Side-chain changes in a minibinder against chromate reductase

The surface of chromate reductase covered by this minibinder consisted of an exposed strand, the helices on either side of it, and neighboring loops. The starting binder paired its own strand with the target's and laid its first helix against one of those helices.

Target sequence: MSLLIIAGSSRKASINRRLQQRLAEVAQSNGEQCYAYAPEELDAPLYNGDYEDENGVPTNIQKLASAVQEASKIIVVTPEYNASIPPLLKNAIDWSSRLDTNPWTGKTVLLAGASPGQFGAVRSMNHLRSVFANLGAWVAPAIASIAKTDAAKIAELDAAFLTKFIAQGD

Starting binder: SNEWGEGQPTLYIFQTPAELDFYLELMDLLEESLAEGYTLEEFAERAQAILEEYIAEYQLNEEEQERFRRKKQIAIDAYEEKINQ

This is the structural model for those sequences.
């Protein structure tokens, strides 16, 4: 079974990139085949139907869709921008749904998120739950929220709790 | 069963959609309570009322109720911290 882990922020100092890394470390330490998707590969022009008509679906989005199609299970790791989904992630999802075959349909999707404040990205994850359900994904019921955190604290998250979270849908 | 103490990340697992919905409702209450200037006691009473609604609506068993009570306490602690700033 192959696990794909996607982070919704490409900034190097992003705590959610560190959370992506920590989840990958835990999965790998448990012997799982996993792939931490490079957040920079999510970059694509803002979705626009005229752009699609003239240019087709961007190459980065085609690569993302292939990775999602090949994975058995997906973890989406998200920050929370203005109580919601960051535009990098939402735009990539919007584009990926334009392909002839929706790569999210029937996939098991796990949600995780971190923030320096009290919310721990729960509002972003709540919105993503609805988005992925609409795309036909099986969104795992338990979500992981890390509040009042930073990169150093995320690096030391307890492997046992994360292992239980990752195992959803197995 | 690790303890998340001072200097460790606060990791919250929401095991069901109802548990997440409950916590989101408490965070909405927290923002409203800050704007209205409620005392800690007033906030705690309202948070307890919401908990009782979820217990009844979802027929929560004791294990589930304990998880929800922990989320309630997290919200109460967060409110206390903010009103003492």
């Amino acid at each position: 079974m192959s696990l794909l882990i996607i982070a919704g922020s490409s900034r190097k100092a992003s705590i959610n990139r560190r959370l992506q890394q920590r989840l990958a470390e835990v999965a790998q330490s448990n012997g799982e085949q996993c792939y931490a998707y490079a957040p920079e590969e999510l970059d694509a022009p803002l979705y626009n139907g005229d752009y699609e008509d003239e240019n087709g679906v961007p190459t980065n989005i085609q690569k993302l869709a292939s990775a999602v199609q090949e994975a058995s299970k997906i973890i989406v790791v998200t920050p929370e921008y203005n109580a919601s989904i960051p535009p990098l992630l939402k735009n990539a999802i919007d584009w990926s749904s334009r392909l002839d075959t929706n790569p999210w349909t029937g996939k098991t999707v796990l949600l995780a998120g971190a923030s320096p404040g009290q919310f721990g990205a729960v509002r972003s994850m709540n919105h993503l739950r609805s988005v992925f359900a609409n795309l036909g994904a099986w969104v795992a019921p338990a979500i992981a929220s890390i509040a009042k955190t930073d990169a150093a604290k995320i690096a030391e998250l307890d492997a046992a709790f994360l292992t239980k979270f990752i195992a959803q849908g197995d | 069963s690790n303890e998340w103490g001072e200097g460790q990340p606060t990791l919250y697992i929401f095991q069901t959609p109802a548990e997440l919905d409950f916590y989101l409702e408490l965070m909405d209450l927290l923002e409203e309570s800050l704007a209205e200037g409620y005392t800690l006691e007033e906030f705690a009473e309202r948070a307890q009322a919401i908990l009782e609604e979820y217990i009844a609506e979802y027929q929560l068993n004791e294990e589930e109720q304990e998880r929800f009570r922990r989320k309630k306490q997290i919200a109460i602690d967060a409110y206390e911290e903010k009103i003492n700033q």

All structures here were modeled, and the effects on binding are estimates that have not been tested in the lab. The binder had 85 residues, so any residue numbered above 100 belongs to the target. Each step was made on the current lead, initially the starting binder, and compared with it.

The first step, F14M, was predicted to be neutral. On the binder's strand, methionine kept the backbone hydrogen bond and packing with target I143 but lost the ring's contacts with V122 and S145. Small gains along the binder's first helix may have compensated. F14 stayed.

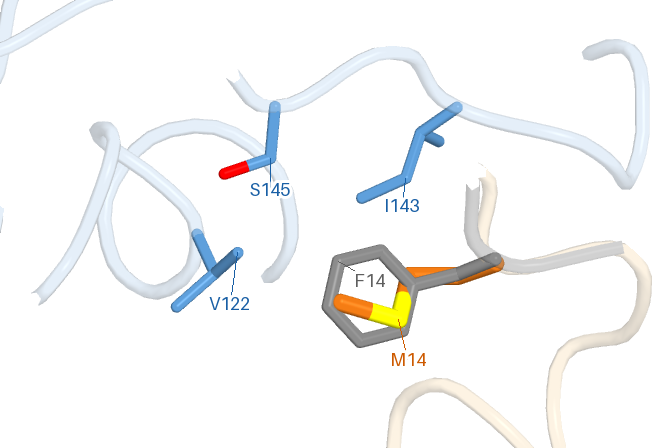
F14M beside target V122, I143 and S145, with the old side chain in gray, the new one in orange and target residues in blue. Here and below, any dashes link polar atoms that lie close in one sampled model; the text goes by what most predictions agree on, which may be fewer bonds.

Together, I13Y and E81I reduced predicted binding and were dropped. Strand residue I13 had rested against target A144, and E81, in the third helix, had formed a salt bridge with K148. The variant could not be placed reliably on the target, so the cause remained uncertain.

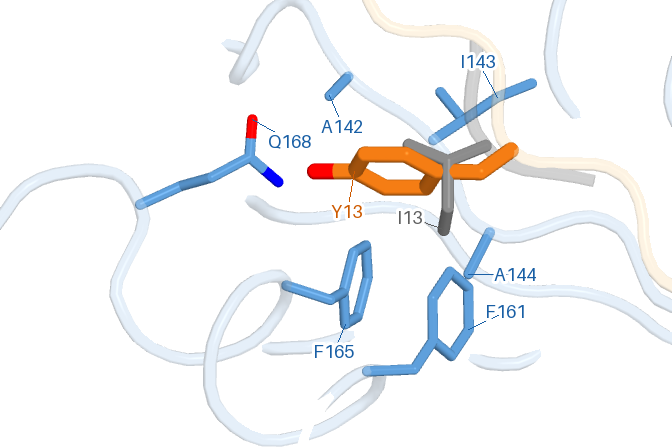
I13Y with target A142, I143, A144, F161, F165 and Q168.

D21N left predicted binding essentially unchanged and was not kept. Removing the charge from this first-helix residue cost its salt bridge to target R129, and the amide only grazed N126 and R129. Binder P17 gained contact with R129, and the salt bridge appeared dispensable.

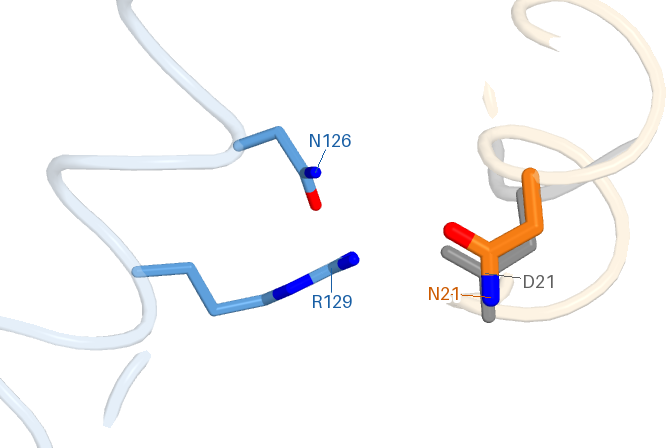
D21N near target N126 and R129.

T10G was predicted to boost binding greatly, and the variant became the current lead. This loop position just before the strand kept its backbone hydrogen bond to target A147. The gains lay nearer the binder's N-terminus, where E3 formed a salt bridge with target K164 and W4 settled against A142 and K164. Glycine allows backbone angles that threonine disfavors, which may have let the loop reach them.

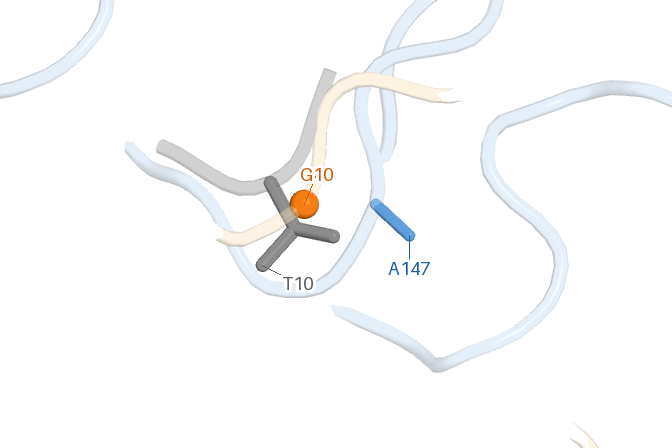
T10G next to target A147.

With E3A and L11A, predicted affinity decreased sharply, and neither was kept. Loop residue 3 lost its salt bridge to target K164. On the strand, L11 had packed against target I146 and F161, whereas alanine only brushed S145, I146 and L157. Losing that hydrophobic packing was a plausible cause, but the two effects could not be separated.

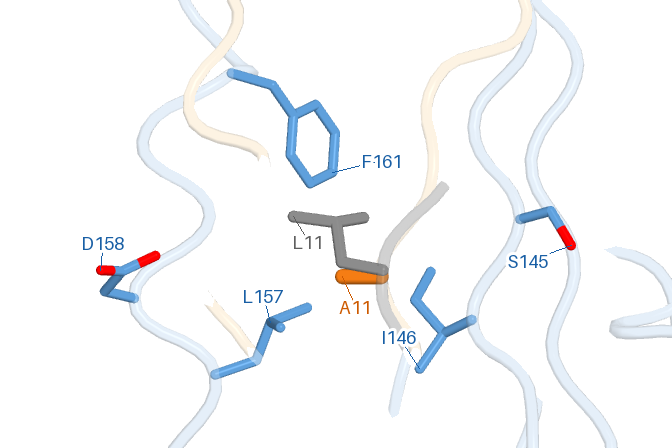
L11A among target S145, I146, L157, D158 and F161.

Y12I was predicted to be neutral, so the current lead stood. Isoleucine preserved the strand's backbone hydrogen bond to target S145 while giving up the tyrosine's contact with A147. Backbone pairing seemed to matter more here than the ring.

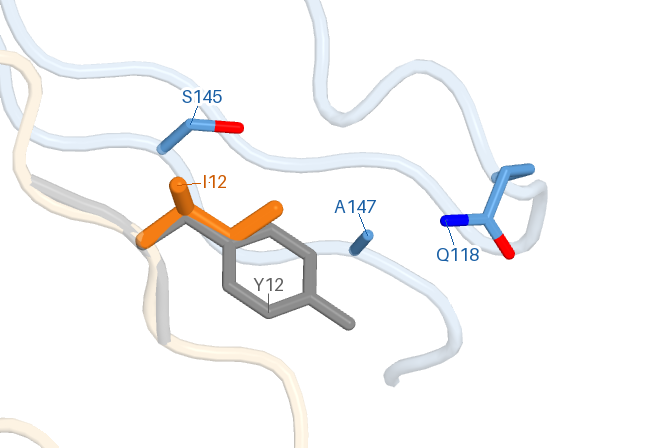
Y12I with target Q118, S145 and A147.

The next change, W4M, was predicted to be deleterious and was discarded. Methionine still touched target A142, K164 and F165 and also reached F161 and Q168, but binder E3 lost its salt bridge to K164. The rigid indole may have held this loop in place better than a flexible chain could.

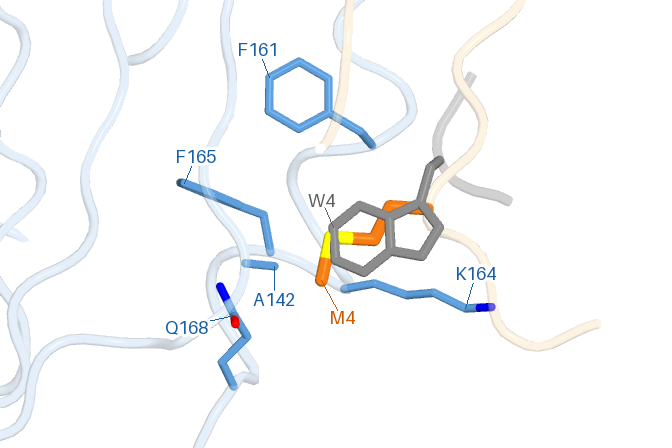
W4M beside target A142, F161, K164, F165 and Q168.

Combining L11D with E31I greatly reduced predicted binding, and both were dropped. Aspartate made no lasting target contact where leucine had met I146 and F161, and binder E3 and Q8 lost interactions with K164 and D158. In the first helix, I31 traded a salt bridge with target R123 for packing against F119. A charge facing a hydrophobic patch was probably costly, although E31I may have contributed.

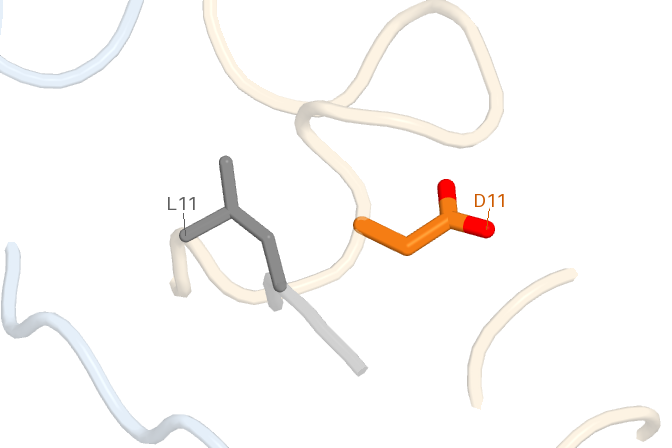
L11D with the old binder laid onto the new pose, and no target residue close enough to be drawn.

Predicted binding was about the same after L24E, which was not carried forward. Leucine had lain against V122, R123 and N126 on the target helix. Glutamate lost V122, kept R123 and hydrogen-bonded to N126, as binder D21 now also did. Polar contacts apparently made up for the lost packing.

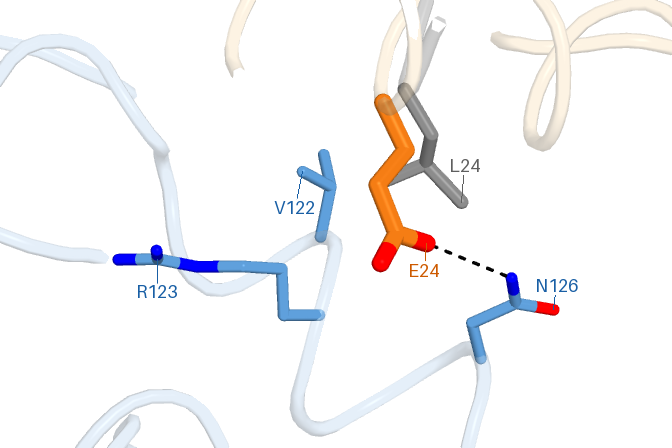
L24E facing target V122, R123 and N126.

Y23F and L30Y, made together in the first helix, were predicted to be beneficial, and both entered the current lead. Without its hydroxyl, residue 23 lost a hydrogen bond to target Q118, but it kept V122 and gained F119. Y30 also reached F119, where leucine had made no stable contact, and binder M27 added V122 and R123. Surrounding the target's loop phenylalanine with aromatic rings probably helped, though neither change was tested alone.

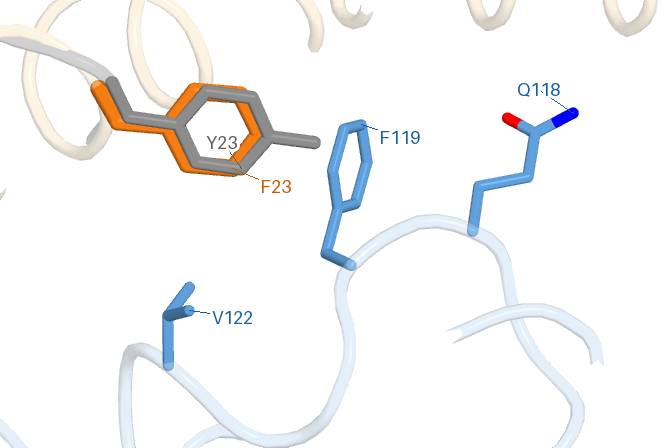
Y23F with target Q118, F119 and V122.

Predicted affinity increased with L20F, which joined the current lead. The leucine, in the first helix, had touched target V122, R129 and I143. Phenylalanine kept these and added M125 and N126, apparently filling the space between the target's helix and strand more fully. The gain came despite the loss of binder E31's salt bridge to R123.

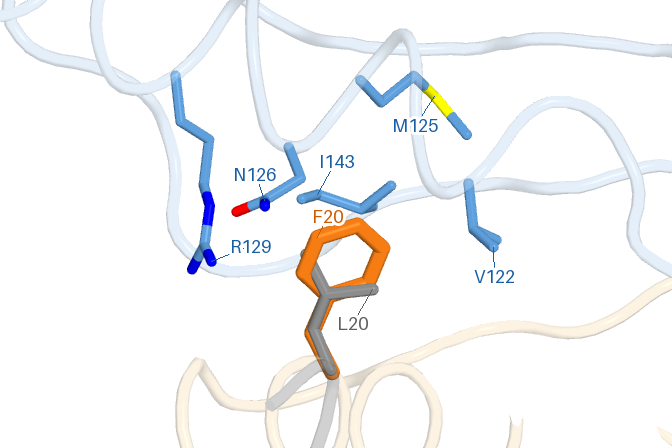
L20F among target V122, M125, N126, R129 and I143.

Q8K was predicted to be neutral and was left out. This loop residue stayed against target D158, exchanging a hydrogen bond to its backbone for a salt bridge to its side chain, seemingly an even trade. Binder Y12 also gained contacts with Q118 and S145, to no evident benefit.

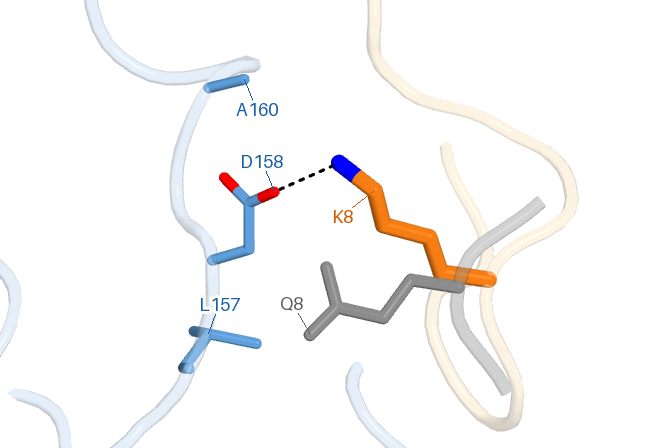
Q8K near target L157, D158 and A160.

The pair Y12F and L24K was predicted to diminish binding severely and was rejected. F12 kept the backbone bond to target S145 and the packing against A147. K24 lost V122 and N126 and touched only R123, putting like charges side by side. Since position 12 had tolerated isoleucine and position 24 glutamate, repulsion was the likelier explanation, but lysine was never tried alone.

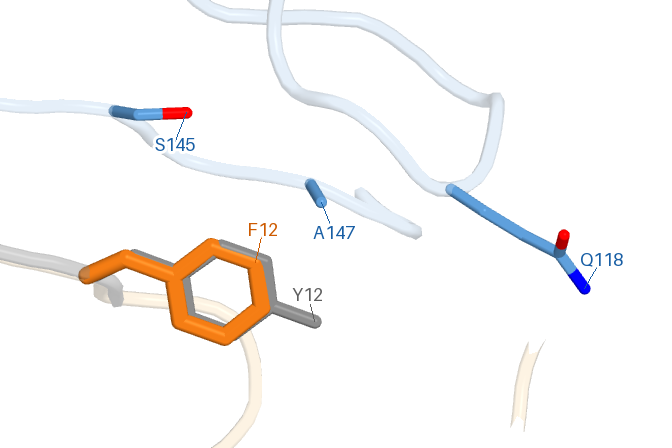
Y12F beside target Q118, S145 and A147.

F20W reduced predicted binding, so phenylalanine remained. Tryptophan held on to target M125, N126, R129 and I143 and added a hydrogen bond to the backbone of P141, but it lost V122. The larger ring may have been too bulky to sit as phenylalanine did.

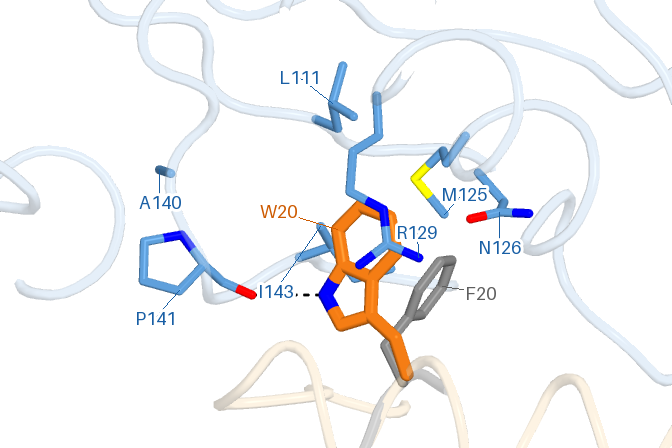
F20W with target residues including M125, N126, R129, P141 and I143.

Making Y12L and F14L together was predicted to be deleterious, and the current lead was retained. Both strand residues kept their backbone hydrogen bonds, but residue 12 lost target A147 and residue 14 lost V122. Similar losses had been tolerated singly in Y12I and F14M, so they may have added up, or leucine may have fitted less well.

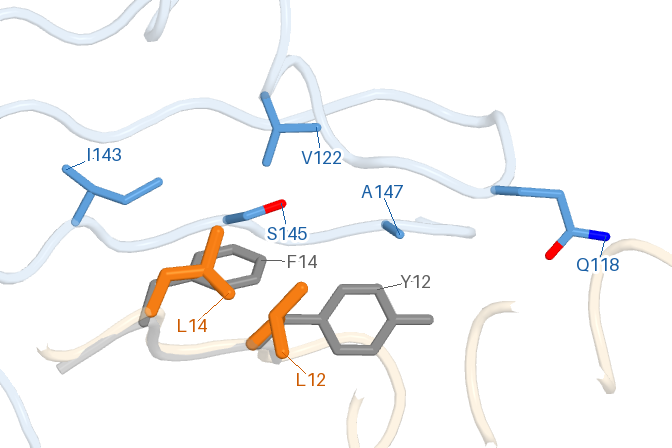
F14L and Y12L with target Q118, V122, I143, S145 and A147.

L24I left predicted affinity about where it was and was not adopted. Isoleucine stayed against target V122 and N126 and lost R123, which suggested some latitude in side-chain shape at this helix position.

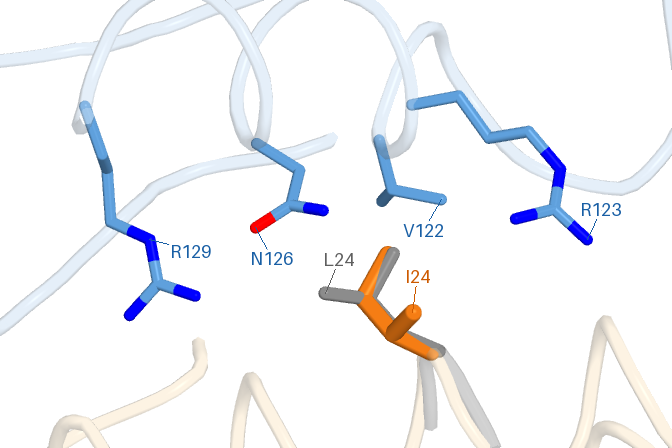
L24I near target V122, R123, N126 and R129.

The best design overall carried T10G, L20F, Y23F and L30Y. Its interface was modeled with confidence, and its predicted binding was much improved over the start.

Final binder: SNEWGEGQPGLYIFQTPAEFDFFLELMDLYEESLAEGYTLEEFAERAQAILEEYIAEYQLNEEEQERFRRKKQIAIDAYEEKINQ

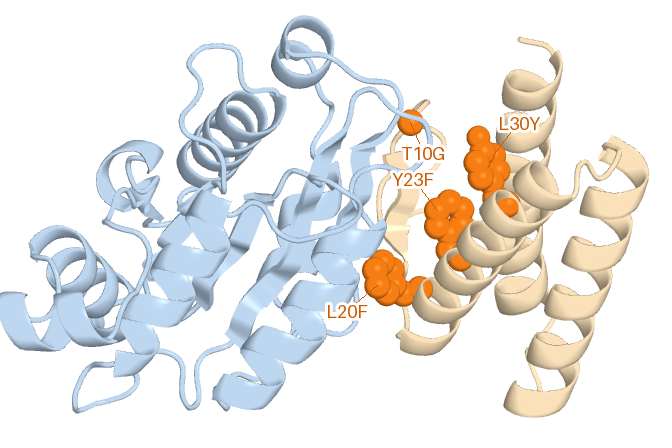
The whole final complex, with the target in pale blue, the binder in pale orange and the side chains that differ from the start as orange spheres.

For this target, the predictions favored a binder whose residues 10, 12 and 14 paired through the backbone with target A147, S145 and I143. They preferred glycine at 10 and tryptophan at 4, with the N-terminal loop lying against target A142, K164 and F165. Leucine at 11 appeared important for covering I146 and F161, though the evidence came from paired changes. On the binder's first helix, they favored phenylalanine at 20 over both leucine and tryptophan, and the combination of F23 and Y30 around target F119.

Binder positions 8 and 21 each tolerated another polar residue, and 24 accepted leucine, isoleucine or glutamate. The predictions argued against methionine at 4 and, less certainly because the changes came in pairs, against a small or charged residue at 11, lysine at 24 beside target R123, replacing both strand aromatics with leucine, and combining I13Y with E81I.